The target is an attachment protein from Acetobacteraceae: MATQDPVIYVVADGEKARFLRLEGPQLRTIASFDLHKGSNAETDVGSIKAPRENPHEQLKEHFTRDLAGHINKAAQNSDVEGILLVAPAQALHEIREHLDKPTSKKLFKTVVKDLVNTPDHDLLKHLDRPETGWPELASV

The starting binder is a nanobody: QLQLVESGGGLVQAGGSMRLSCAASGTIEKKLMGWHRQAPGKQRELVAKIFYGKTTYDDSVKGRFTISRDNTKNTVYLQMNSLKVEDTAVYYCAAVDFQESNRVYWGQGTQVTVSS

The two are predicted to dock like this:
Amino acid sequence: MATQDPVIYVVADGEKARFLRLEGPQLRTIASFDLHKGSNAETDVGSIKAPRENPHEQLKEHFTRDLAGHINKAAQNSDVEGILLVAPAQALHEIREHLDKPTSKKLFKTVVKDLVNTPDHDLLKHLDRPETGWPELASV
Amino acid sequence: QLQLVESGGGLVQAGGSMRLSCAASGTIEKKLMGWHRQAPGKQRELVAKIFYGKTTYDDSVKGRFTISRDNTKNTVYLQMNSLKVEDTAVYYCAAVDFQESNRVYWGQGTQVTVSS
């Protein structure tokens, strides 16, 4: 019996993103977005298309804005109680500016890293995920 | 700074039940909350943790203890049933704040003593 983890994981930069869910001990990509190649979606997130091409900087601005819209929609799913967002600083800032208030309340952790090319099975060790052991106390 | 205050401990007979409460001075909804315990002469160990709707228990307490929380009251509970003498310990509430680099906050602890 599979138990759905309450967290959706979003790994992004200014041109690519992946939505993932935890399945057993590993994350699995359930949707992906690529500014230059369009988007793919599986069950649970729905179908979402990347914006059409525009001048390079406009495309990146539209991409992160559209991605925030996808995150807002995913956050409406009752199975999603929390969001962990991973992105480089600029992308993270732009995405957060466009998250709605209900979605922002579900955002419990951000990680400032570029992990868009990290394979699913390697992601967890970079995320400091809350379901791994209890963090060690700072020594007195 | 988040403050955690445990209550509900005391003396209980083996086989009995007890409910611990942990009142937080701030919001707990986005935090990993947990109960740890420390028996005399032993190291502190995790008993149960809760993050959103997901709960996890140490094998020694599965089926006997239940962690829960009320986000509107900023309170976490530990319902302890079928208590055993080996459950005797000081029980600590803890919180992990992922927005403060996984900073850990601890309560002062509440004594639970199970008599045979």

Residues are numbered sequentially along each chain, with no antibody scheme. The site is made largely of loops. The binder's CDR1 lies against target residues Ser104 to Phe108, CDR2 meets Asp5, Pro6, Glu81 and Phe108, and CDR3 reaches Lys109 and Asp128. The target's Trp134 rests among binder residues including Leu32, His36, Leu46, Ala94 and Val96.

All structures and binding changes here are computed predictions, not measurements. Each step makes one mutation in the working design, the best binder so far.

Does glutamine in place of Lys49, a CDR2 residue lying against the target's Trp134, improve on the starting design? No, predicted binding declines sharply. The variant has no reliable pose, so we can only suppose that the long lysine side chain suits the indole ring better.

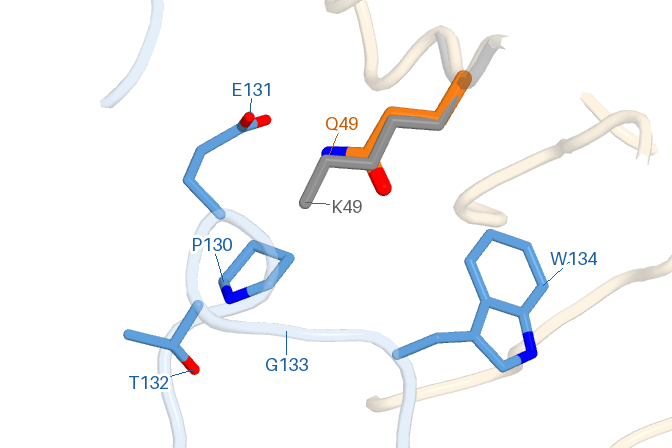
Glutamine (orange) in place of Lys49 (gray), overlaid on the earlier pose, with target residues Pro130 to Trp134 in blue. Throughout, dashed lines are the polar contacts of just the one model drawn; some don't hold up in repeat predictions, and the text doesn't count them.

In CDR3, Asn102 hydrogen-bonds to the target's Lys109 and Asp128. Can we order glycine in its place without worrying about binding? No, binding is expected to drop steeply. No dependable complex emerges, plausibly because glycine has no side chain to make those bonds and also loosens the loop.

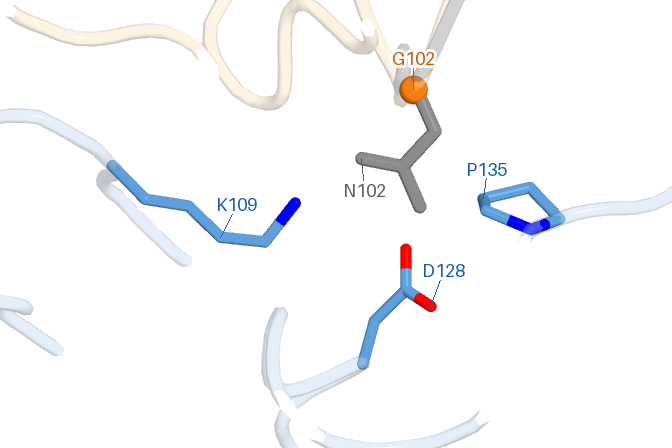
Glycine in place of Asn102, overlaid on the earlier pose near the target's Lys109 and Asp128.

Tyr52 in CDR2 covers the target's Pro6, Glu81, Gly82 and Phe108. Would tryptophan in its place mature affinity? No, it badly erodes predicted affinity. The binder cannot be placed with confidence, and the double ring may be too large for this patch.

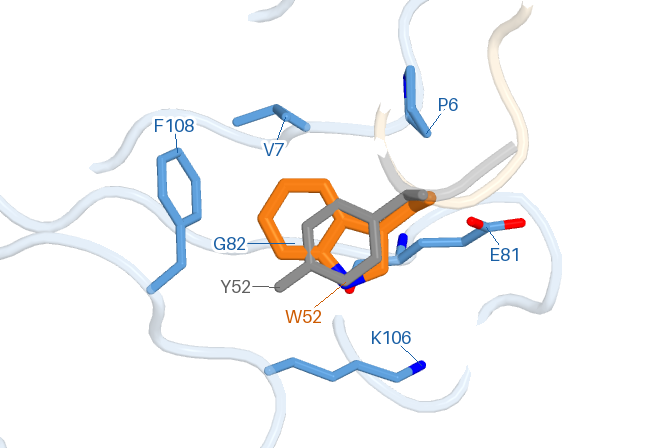
Tryptophan in place of Tyr52, with the target's Pro6, Glu81, Gly82 and Phe108.

Its neighbour Phe51 rests on the target's Phe108 and Pro130. Can tyrosine in place of Phe51 be regarded as beneficial? No, it is modelled as highly detrimental. There is no trustworthy pose to inspect, but burying a hydroxyl among nonpolar groups is often costly.

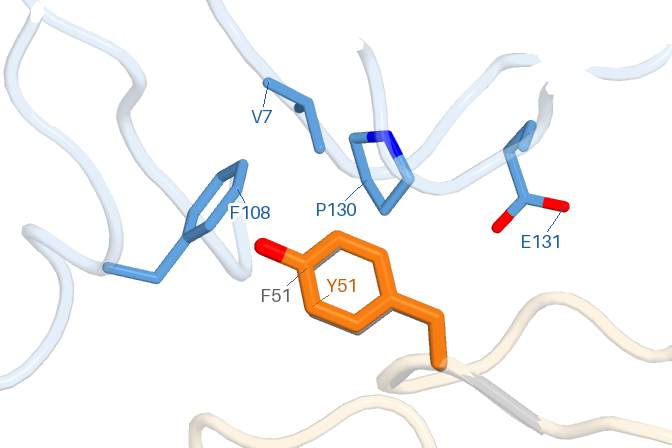
Tyrosine in place of Phe51, overlaid on the earlier pose near the target's Val7, Phe108 and Pro130.

What is the verdict on serine in place of Gly53, a CDR2 residue whose backbone hydrogen-bonds to the target's Glu81? Beneficial, by prediction, and Ser53 enters the working design. Serine keeps the backbone bond and adds one from its hydroxyl to the same glutamate, which probably explains the gain. Elsewhere, the binder's Lys30 gains a bond to the backbone of target Lys105, while the binder's Asn102 lets go of target Asp128.

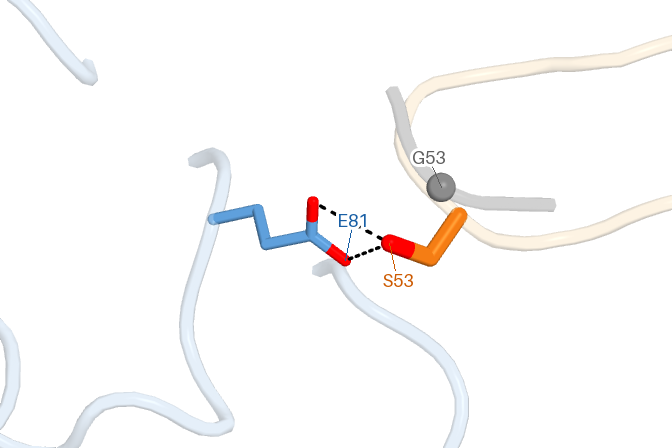
Serine in place of Gly53, beside the target's Glu81.

Val104 in CDR3 touches the target's Pro135. Does leucine in its place bind better than the working design? No, predicted binding is on a par, and valine stays. Leucine leans on the target's Trp134 instead, apparently trading one nonpolar contact for another.

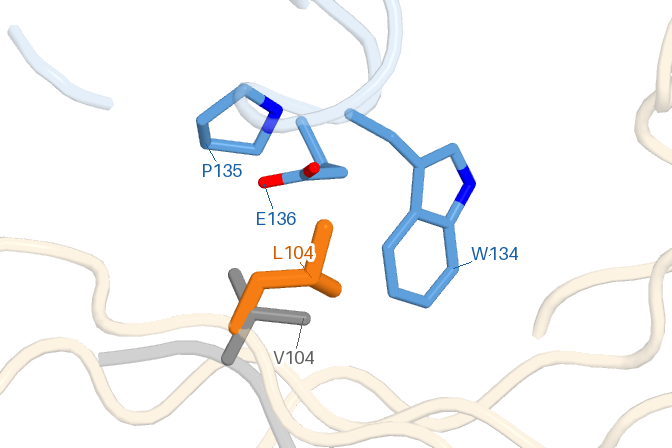
Leucine in place of Val104, with the target's Trp134 and Pro135.

Could we safely order threonine in place of Val104, putting a hydroxyl at that same proline contact? Yes, binding is expected to hold steady, though the mutation is not kept. Threonine only grazes the target's Glu131. The pose shifts, taking the binder's His36, Ala94 and Val96 off target Trp134 while contacts form with target Thr132 and Leu137. Position 104 seems to contribute little.

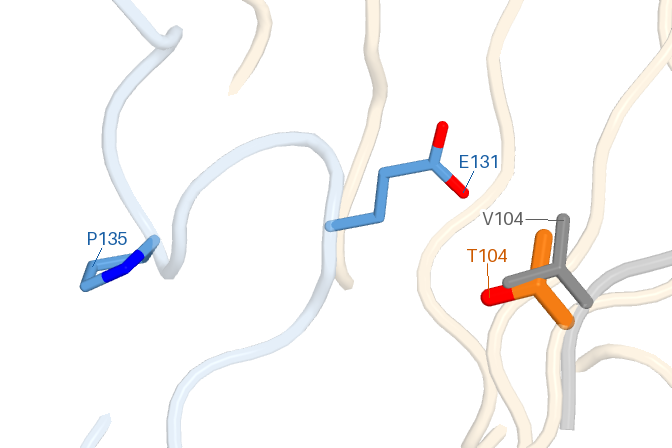
Threonine in place of Val104, with the target's Glu131 and Pro135.

Lys54 in CDR2 forms a salt bridge with the target's Asp5 and lies against Pro6. Would arginine in its place count as affinity maturation? No, computed affinity falls. Arginine still touches Pro6 but pairs with the target's Glu81, and the binder shifts, lifting its Leu32, His36 and Ala94 from target Trp134. Keeping the charge seems insufficient when the partner changes.

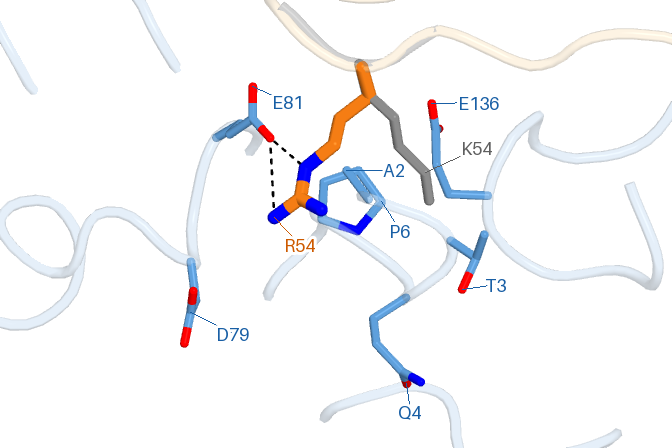
Arginine in place of Lys54, with the old binder overlaid on the new pose near the target's Pro6 and Glu81.

In CDR1, Lys30 bonds to the backbone of the target's Lys105 and runs along Phe108. Does tryptophan in place of Lys30 help engage the target? No, it is predicted to be detrimental. The ring scarcely reaches either residue, and the pose moves. The binder's Gln99 picks up contacts with target Phe108, but these apparently cannot replace the lysine's.

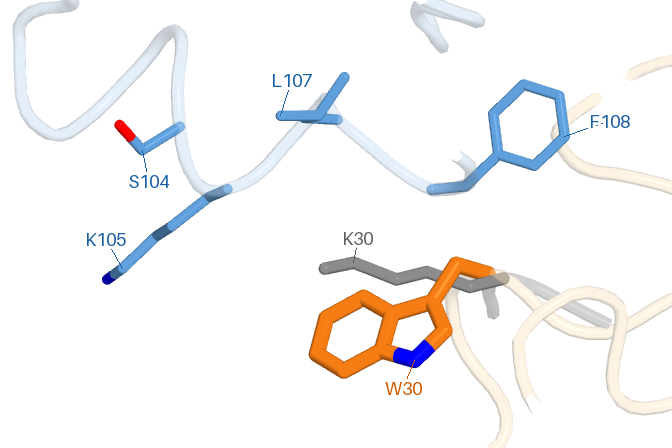
Tryptophan in place of Lys30, with the target's Lys105 and Phe108.

How should we judge isoleucine in place of Gly34, a CDR1 residue that just brushes the target's Trp134? Strongly detrimental in the prediction. No convincing pose results. Perhaps the absence of a side chain here is what leaves room for the target's tryptophan.

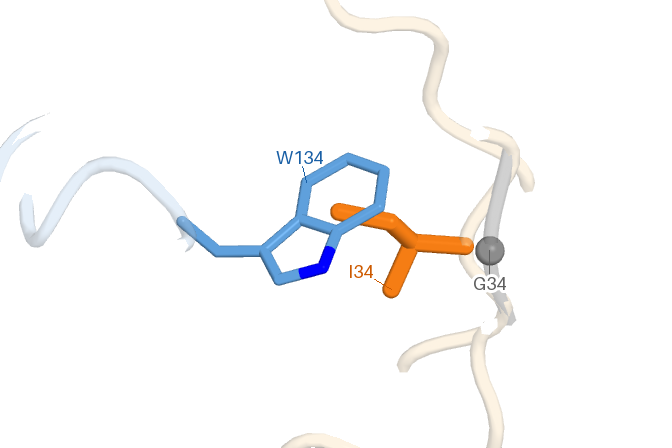
Isoleucine in place of Gly34, overlaid on the earlier pose beside the target's Trp134.

Return to Lys30, with its hold on the target's Lys105 backbone and Phe108. Does tyrosine in its place improve on the working design? No, modelled binding declines. Tyrosine loses the hydrogen bond and makes only glancing contact with Phe108. Both aromatic results suggest that this spot prefers a flexible chain whose amine can reach backbone carbonyls.

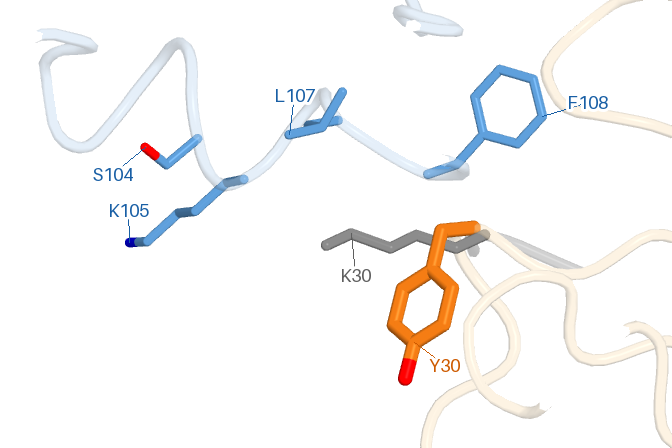
Tyrosine in place of Lys30, with the target's Ser104, Lys105, Leu107 and Phe108.

Phe98 in CDR3 sits against the target's Phe108, Lys109 and Pro130. Can we order methionine in its place without losing binding? Yes, predicted binding holds steady, and with no gain Phe98 remains. Methionine still covers Phe108 and Pro130, and its backbone bonds to Lys109. The binder's Asn102 loses its own bond to that lysine, while its Val96 meets target Pro135. A flexible hydrophobic chain seems able to stand in for the ring.

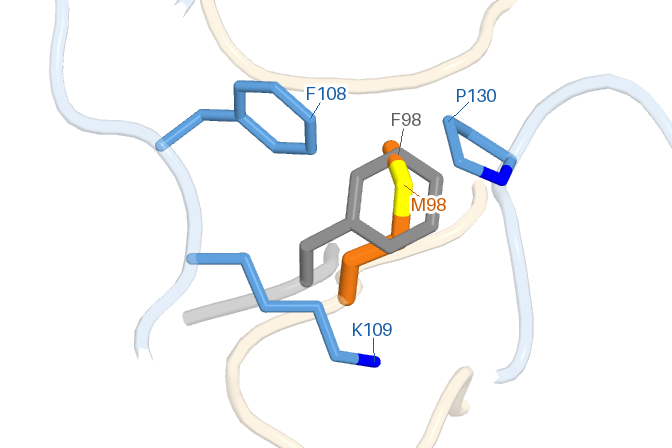
Methionine in place of Phe98, with the target's Phe108, Lys109 and Pro130.

With Ser53 present, the binder's Phe51 touches the target's Val7 and Phe108. Would tyrosine in place of Phe51 mature affinity in this setting? No, predicted affinity again falls steeply, with no reliable pose. The repeat strengthens the inference that this nonpolar spot cannot accommodate a hydroxyl.

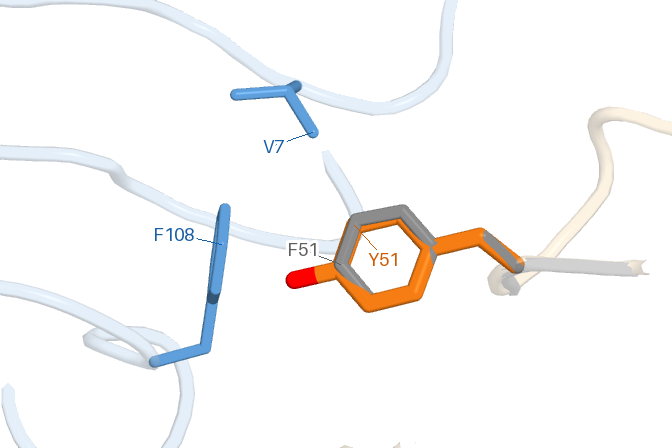
Tyrosine in place of Phe51, overlaid on the earlier pose near the target's Val7 and Phe108.

The binder's Tyr52 now contacts the target's Pro6, Glu81 and Gly82. Is phenylalanine in its place good for engagement? Yes, it is predicted to be beneficial, and Phe52 joins the working design. The ring keeps those contacts and also reaches target Phe108, while the binder's Lys30 settles against target Lys105. Given the tryptophan result, a plain single ring probably fits this patch most closely.

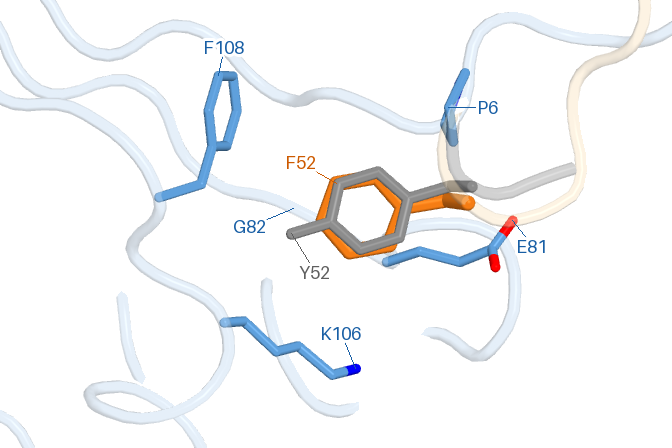
Phenylalanine in place of Tyr52, with the target's Pro6, Glu81, Gly82 and Phe108.

And the verdict on aspartate in place of Asn102, which now hydrogen-bonds to the target's Lys109 and touches Arg129 and Pro130? Beneficial as computed, so Asp102 is carried forward. It forms a salt bridge with Lys109, although the binder's Phe98 loses a backbone bond to that residue. Adding a complementary charge at nearly the same size is the likely advantage.

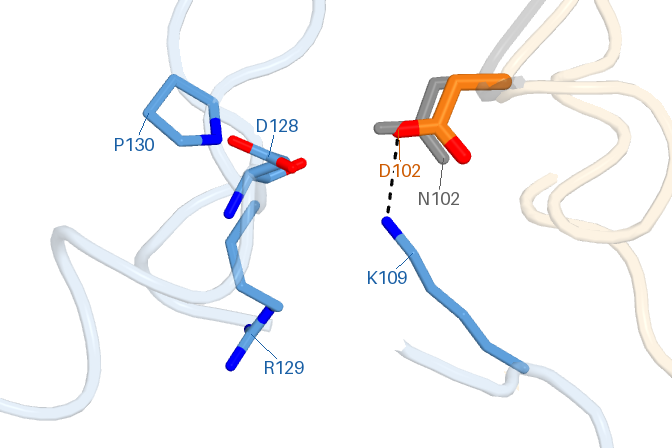
Aspartate in place of Asn102, with the target's Lys109, Asp128, Arg129 and Pro130.

Does phenylalanine in place of Asp102, the salt-bridge partner of target Lys109, improve binding? No, predicted binding declines greatly. The ring lies on target Pro130, the pose shifts, and the binder's Phe98 regains its backbone bond to Lys109. As with glycine, the likely trouble is that position 102 offers the lysine no polar side chain.

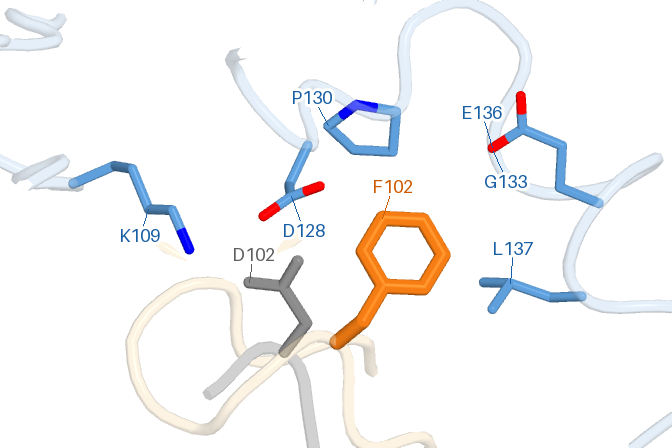
Phenylalanine in place of Asp102, with the target's Lys109 and Pro130.

The binder's Ser53 holds the target's Glu81 through both backbone and hydroxyl. Can we order isoleucine in its place without concern? No, a large drop in binding is expected. The backbone bond survives, but a branched hydrocarbon now presses against the glutamate. Since glycine also lacks the hydroxyl, nonpolar bulk beside a charge may be an additional cost.

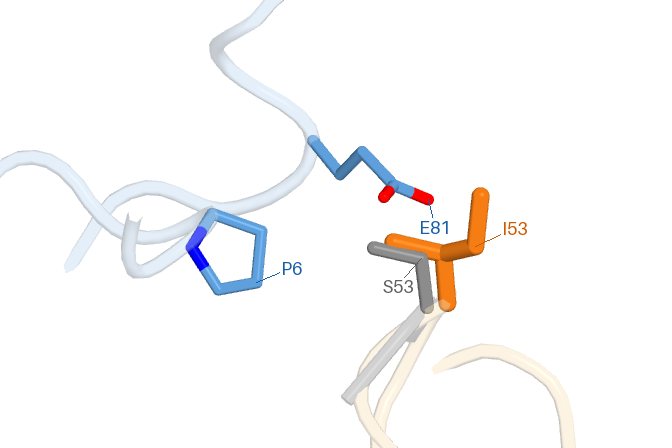
Isoleucine in place of Ser53, with the target's Pro6 and Glu81.

The best design overall carries serine in place of Gly53, phenylalanine in place of Tyr52 and aspartate in place of Asn102. It is predicted to bind far better than the start, with a confidently modelled interface.

Its sequence is: QLQLVESGGGLVQAGGSMRLSCAASGTIEKKLMGWHRQAPGKQRELVAKIFFSKTTYDDSVKGRFTISRDNTKNTVYLQMNSLKVEDTAVYYCAAVDFQESDRVYWGQGTQVTVSS

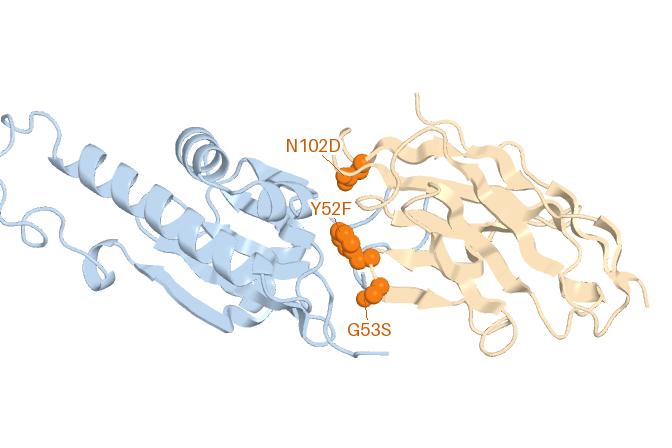
The final complex, with the target pale blue, the binder pale orange, and the binder's Phe52, Ser53 and Asp102 side chains as orange spheres.

What, then, does this target want from a binder? The predictions favor nonpolar side chains around its Pro6, Val7 and Phe108: phenylalanine at binder positions 51 and 52, and phenylalanine or methionine at 98. Around that patch they favor closely matched polar partners, with binder Ser53 for target Glu81, binder Lys54 for target Asp5, binder Asp102 for target Lys109, and binder Lys30 for the target backbone at Lys105 and Leu107.

They also favor leaving the binder's surface around target Trp134 as it is, including Gly34 and Lys49, although the final contacts do not explain the lysine's importance. Binder position 104 tolerates modest changes. The mutations they disfavor are a hydroxyl on the ring at 51, a larger ring at 52, branched bulk at 34 or 53, glutamine at 49, aromatics at 30, arginine at 54, and loss of the polar side chain at 102.